# Mutating a minibinder against a DUF4156 domain-containing protein

The target is a DUF4156 domain-containing protein.

Target sequence: MKTPSKTLLTLMAMATLCACSTQLTEQGLNVSLVTATSSNQCNLIRMFTVRGAGADETLRMALNEAGALGADSMAVADGKETSDGAEITGAALICRQ

Starting binder sequence: PKEEFESLVEEIMEIIEKNPKKLSPELIKAVIDFIEEIKKQGPSESKIFILRIFLYELKRKIS

The two are predicted to dock like this:
């Protein structure tokens, strides 16, 4: 029998920290939600993935992550919602100067 | 997929119609343009999820 990987335990710990409703940070409040089509003139900082208890909380987590990366905008590239939670893959973008 | 798309559009348009002063013109345009893109290309699970994310963002802006 093999023990669970350290990566699995880390993911469980991060999920536990998010069990209380995620609040938008000041940085996350300033991130604008855009589309892939409307973002074609933006500079990509990086792609990222966040997971939360549901789509609404996970959106707030994604906005916060984009803001922490220094983005002014975020596009949702992909995601899913299941009975166990939601996952968002976002693009942290600089669309304004 | 088609039924969920139509339900989401109805809810989104109701929010936009009832809250024109609370929503930026840029956000409204982005949502409407994305809805039109889905109509042209057909709904997919990914596009429906993204549209639902826009619904949550609209709800946040008007709360």

All structures here are predicted, and every binding outcome was computed from their interfaces rather than measured.

## Step 1: E57Q

Per the model, E57Q probably lowered affinity sharply relative to the starting design, our first reference. Binder E57, on helix 3, had rested against L33 in a target loop. Glutamine keeps the shape and drops the charge, yet the variant could not be placed reliably, leaving no contacts to explain the loss. The mutation was set aside.

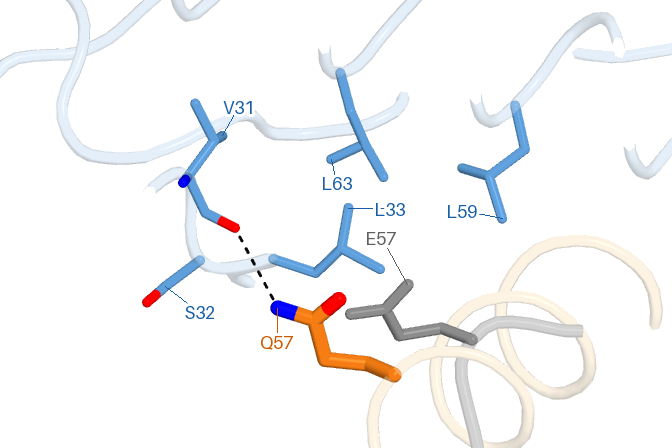
E57Q near target V31, L33 and L59, with the old side chain gray, the new one orange and target residues blue. Dashes in these pictures mark polar contacts in a single prediction; the text goes by what most predictions agree on, which may be fewer bonds.

## Step 2: F54R

The model suggested that F54R left affinity far lower than before. The binder's F54 ring, also on helix 3, had covered target L33 and T35, and with arginine no dependable binding mode emerged. A flexible, charged side chain is presumably a poor partner for this largely nonpolar patch, and F54 stayed.

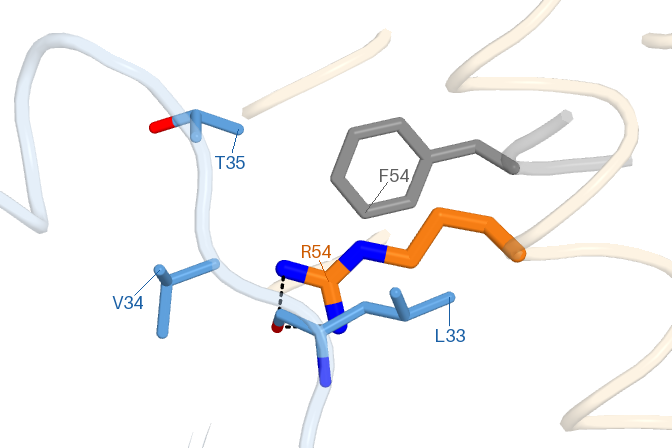
F54R beside target L33, V34 and T35.

## Step 3: F49W/I53R

Against the reference, the F49W/I53R variant lost heavily on predicted affinity. Binder F49 had lain across target strand residues G79, K80, E81 and I88, while I53 met A55, L59 and I88. The variant's position on the target was uncertain. Either a bulkier ring or a charge among hydrophobic residues could be responsible, and neither mutation was kept.

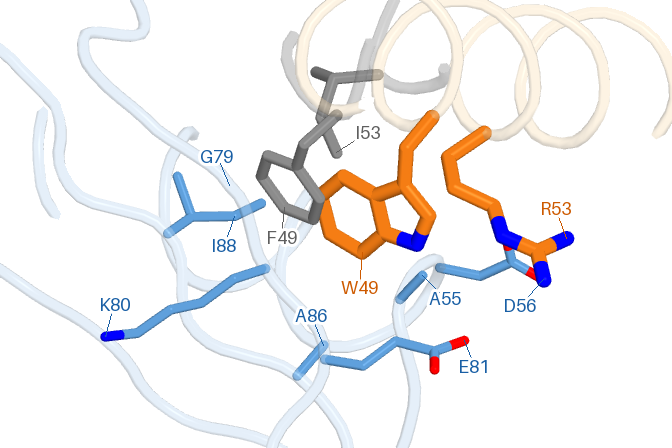
F49W/I53R with target A55, D56, G79 to E81 and I88.

## Step 4: Y56L

The effect of Y56L on predicted binding was favorable. Binder Y56, on helix 3, had leaned against A55 and D56 of a target helix, and leucine kept the same partners. The contacts therefore do not explain the gain, though a more compact hydrophobic group may sit more comfortably there.

This variant became the reference. In its structure, binder E37 on helix 2 also formed a hydrogen bond to target T37.

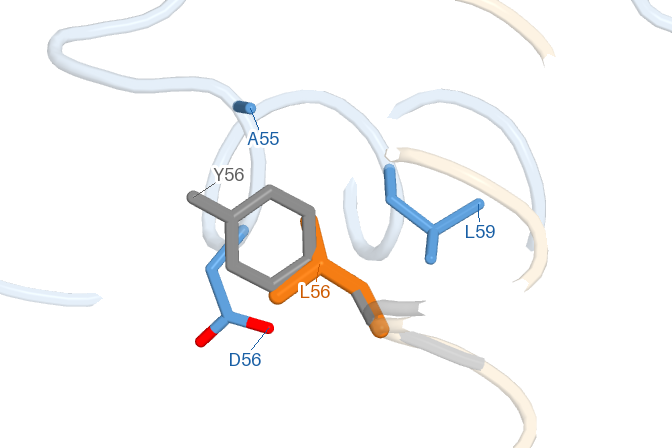
Y56L against target A55, D56 and L59.

## Step 5: E26I

Per the model, E26I probably weakened binding considerably. Binder position 26, on helix 2, had no consistent contact with the target as either glutamate or isoleucine. Farther along that helix, E37 lost its hydrogen bond to target T37. Any effect was apparently indirect, and the local contacts offer no explanation. The reference was unchanged.

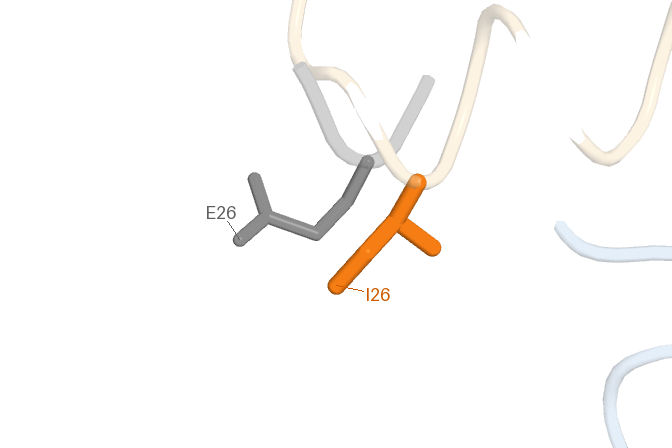
E26I, with no target residue close enough to be drawn.

## Step 6: S46K

The model suggested that S46K left affinity about where it was. Binder S46, on helix 3, had hydrogen-bonded to target D78. Lysine lay against that aspartate instead, without forming the salt bridge one might expect. One modest interaction seems to have replaced another, and serine was retained.

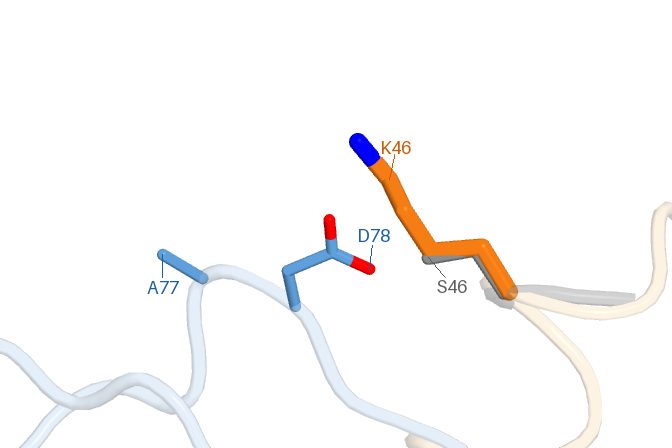
S46K next to target A77 and D78.

## Step 7: L27K

Against the reference, the L27K variant lost badly on predicted affinity. Binder L27, on helix 2, had only grazed target L33, whereas lysine hydrogen-bonded to that residue's backbone. Binder F54 also gained contact with target V34, but the bond from binder E37 to target T37 disappeared. Leucine may help support the binder's own fold in a way the new contacts could not offset, and it stayed.

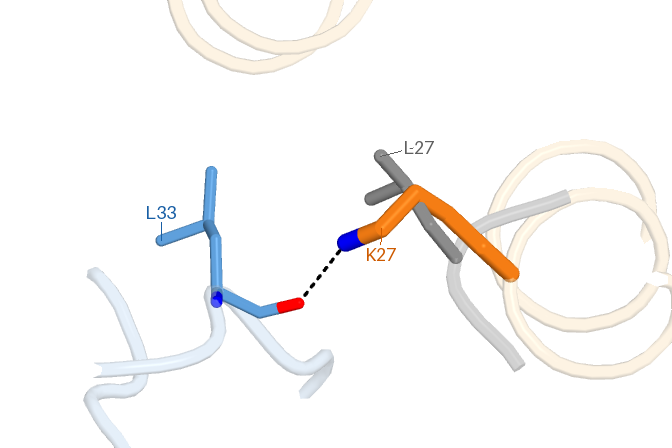
L27K beside target L33.

## Step 8: E37D/R60A

The effect of E37D/R60A on computed binding was strongly detrimental. Binder E37 had hydrogen-bonded to target T37, and the shorter aspartate scarcely reached it. On binder helix 3, R60 had rested against target L24, a contact alanine could not sustain. Both losses suggest that reach matters at the edges of the interface, although their contributions cannot be separated. The pair was discarded.

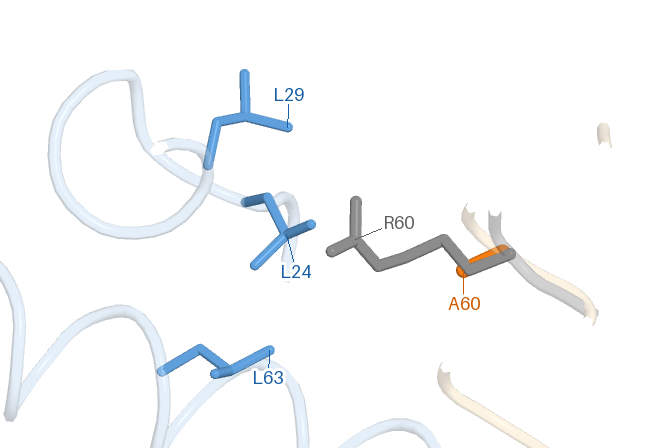
R60A with target L24, L29 and L63.

## Step 9: L56N

Per the model, L56N probably cost a great deal of affinity. Binder L56 had sat against target A55 and D56, and the asparagine variant found no well-defined placement. Asparagine is close to leucine in size but polar. Since tyrosine had also supported a bound structure, the position appears to need a substantial nonpolar surface, and leucine remained.

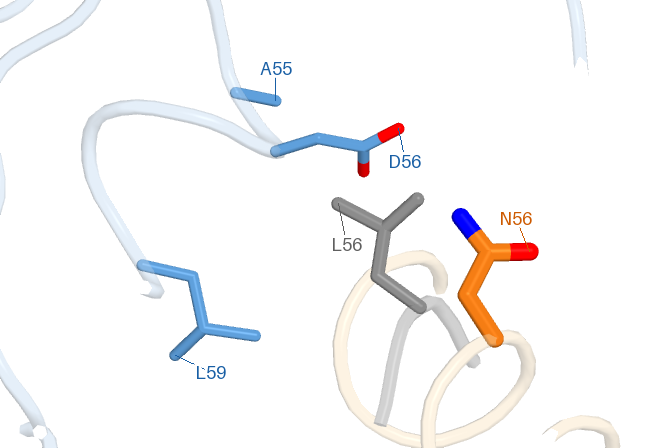
L56N near target A55, D56 and L59.

## Step 10: F49L

The model suggested that F49L left affinity much lower than before. The contacts of binder F49 with target G79, K80, E81 and I88 gave way to an unreliable arrangement of the complex. Glycine leaves a strand's backbone exposed, and phenylalanine's flat ring probably covers such a surface better than branched leucine does. F49 was retained.

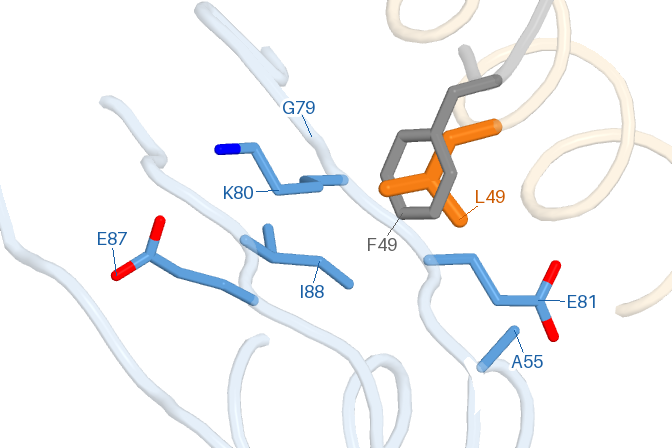
F49L over target G79, K80, E81 and I88.

## Step 11: F54W/E57D

Against the reference, the F54W/E57D variant lost on predicted affinity. Tryptophan kept binder F54's contacts with target L33 and T35 and added V34, while aspartate, like E57, touched L33. Binder F49 gained target A86, and I53 gained A55.

Helix 2 of the binder, however, gave up both the F34 contact with target T35 and the E37 hydrogen bond to target T37. The larger ring may have nudged that helix away, but E57D could also have contributed. Neither was carried forward.

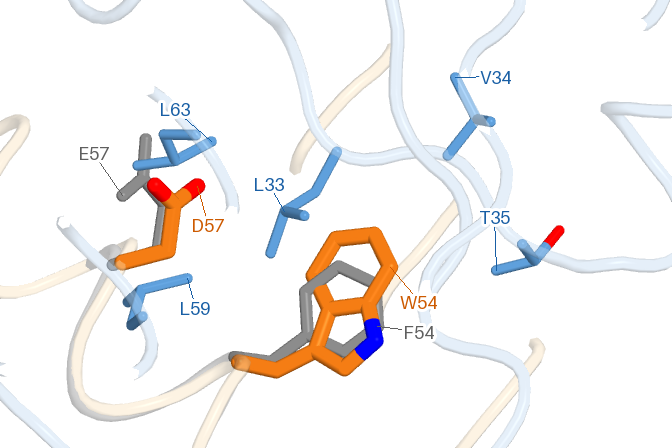
F54W/E57D with target L33, V34, T35, L59 and L63.

## Step 12: F54Y

The effect of F54Y on predicted binding was markedly unfavorable. Tyrosine preserved binder F54's contacts with target L33 and T35 and added a hydrogen bond to the V34 backbone. Binder F49 also picked up target A55 and A86, and I50 picked up D78. These additions do not account for a loss; perhaps burying the hydroxyl cost more than its bond returned. Phenylalanine stayed.

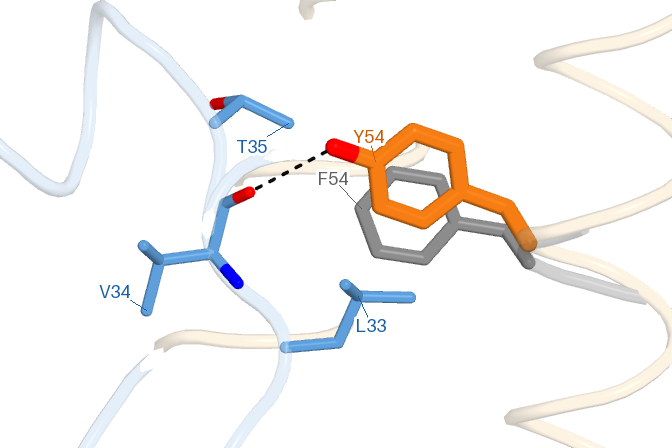
F54Y against target L33, V34 and T35.

## Step 13: I53L/F54M

Per the model, I53L/F54M probably reduced affinity substantially. At binder position 53, leucine kept target I88 and exchanged L59 for A55 and V76. Methionine only brushed target L33 and T35, which F54 had covered. Binder F49 gained target A55 and A86, but E37 lost its bond to target T37. Poorer coverage of the loop is a plausible cause, though the mutations were not separated. The reference stood.

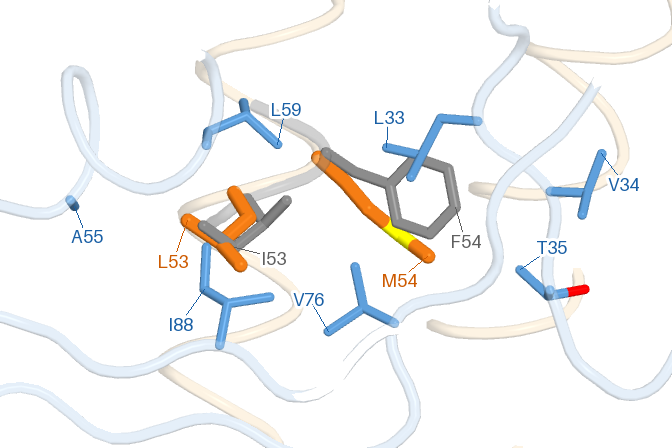
I53L/F54M among target L33, T35, A55, L59, V76 and I88.

## Step 14: I53L/E57Q

The model suggested that I53L/E57Q left affinity higher than before. Binder L53 kept isoleucine's contacts with target L59 and I88 and also reached V76. Q57 lay against target L33 as glutamate had, and binder F49 gained target A55. Leucine may fill the space between the target's helix and strands better, and a neutral amide may suit L33.

Neither mutation can take the credit alone. E57Q had fared very poorly in the starting design, as had I53L alongside F54M, so context evidently mattered. This variant, carrying I53L/Y56L/E57Q, became the reference.

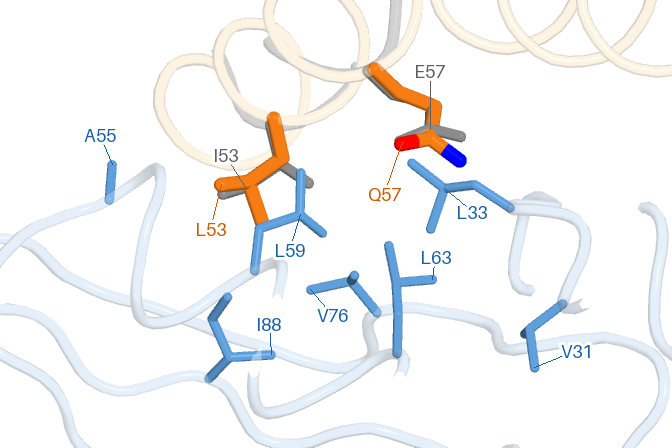
I53L/E57Q with target L33, A55, L59, V76 and I88.

## Step 15: L27Y

Against the reference, the L27Y variant lost by a wide margin on predicted affinity. Tyrosine at binder position 27 made only glancing contact with target L33, just as leucine had, so the interface does not explain the result. Taken with L27K, it hints at a structural role for leucine within the binder. L27 was kept.

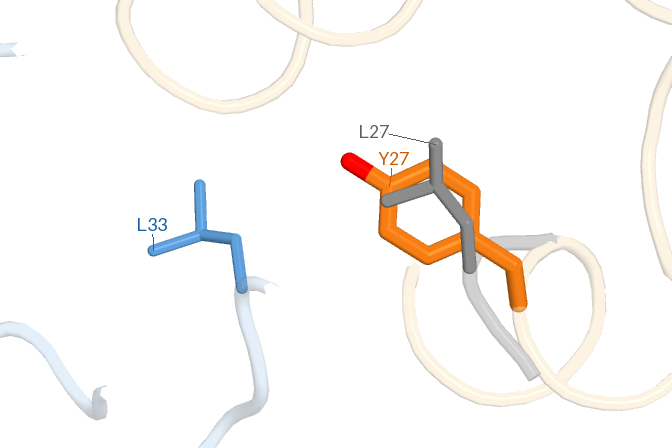
L27Y near target L33.

## Step 16: E26I/S46K

The effect of E26I/S46K on modelled binding was detrimental. Binder position 26 still had no lasting target contact, and K46 again traded serine's hydrogen bond for simple contact with target D78. Elsewhere, binder F54 reached target V34, L56 reached L59, and Q57 hydrogen-bonded to the target's V31 backbone. The earlier single mutations make E26I the likelier cause, but they were tested on a different reference. The pair was dropped.

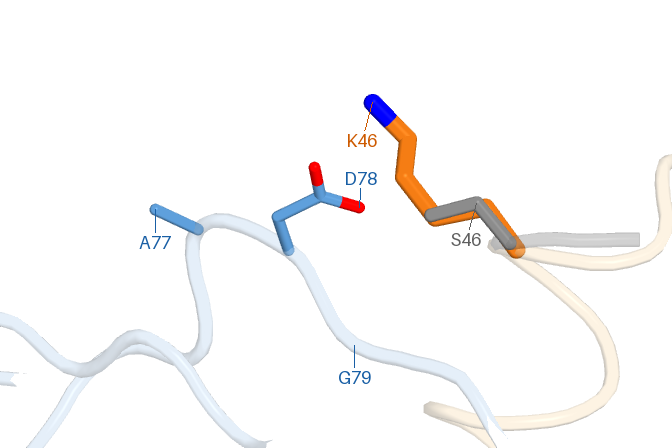
S46K alongside target A77, D78 and G79.

## Step 17: E26I/I62V

Per the model, E26I/I62V probably did not alter affinity appreciably. Unlike glutamate, binder I26 lightly touched target V34 and R96. Position 62, at the end of binder helix 3, had no regular target contact before or after. The contacts do not show why E26I was tolerated this time, and the reference was retained.

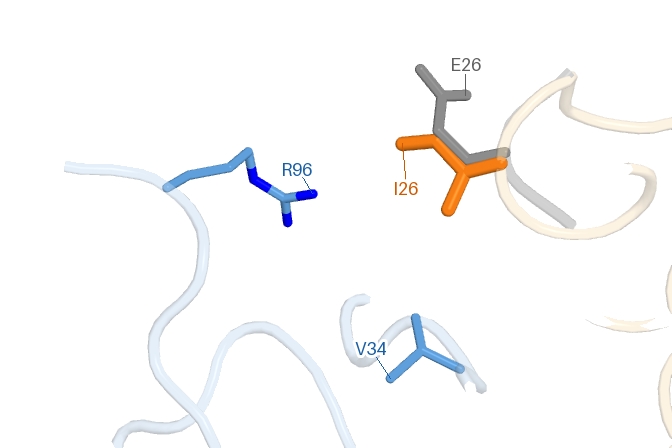
E26I near target V34 and R96.

## The final design

The best design was the step 14 variant, carrying I53L/Y56L/E57Q. Its interface was modelled with confidence, and its predicted binding was far better than that of the starting design.

Final binder sequence: PKEEFESLVEEIMEIIEKNPKKLSPELIKAVIDFIEEIKKQGPSESKIFILRLFLLQLKRKIS

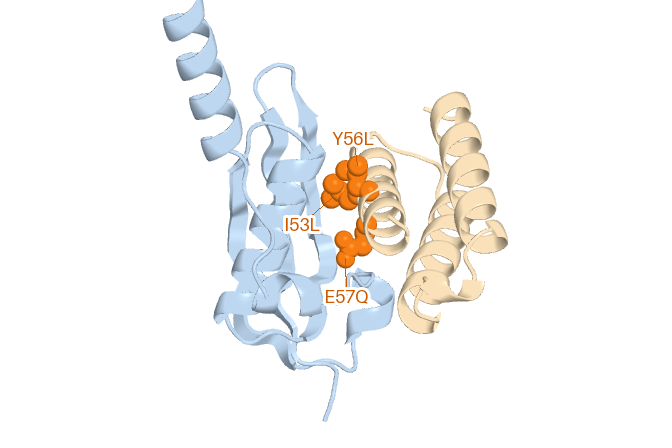
The final complex, with the target pale blue, the binder pale orange and side chains that differ from the start as orange spheres.

## What this target wants from a binder

The predictions favor a hydrophobic face on binder helix 3, with closely matched side-chain shapes. Phenylalanine is preferred at 49, over the target strand around G79, and at 54, against target L33 and T35. Leucine suits 56, against target A55 and D56. Leucine at 53, among target L59, V76 and I88, is favored together with glutamine at 57, beside L33. Binder I50 and F34 add nonpolar contact with target V76 and T35, respectively, though neither was varied.

At the edges, the favored design uses long side chains: binder E37 hydrogen-bonds to target T37, R60 reaches target L24, and the untested R52 forms a salt bridge with target E81. Binder position 46, beside target D78, accepted serine or lysine.

The predictions argue against charged or small polar residues in the hydrophobic center, replacing F49 or F54, and shortening E37 and R60 together. They also favor keeping binder L27 despite its slight target contact, and E26I never improved a design. Extra contacts alone were a poor guide, since several variants gained them while losing predicted affinity.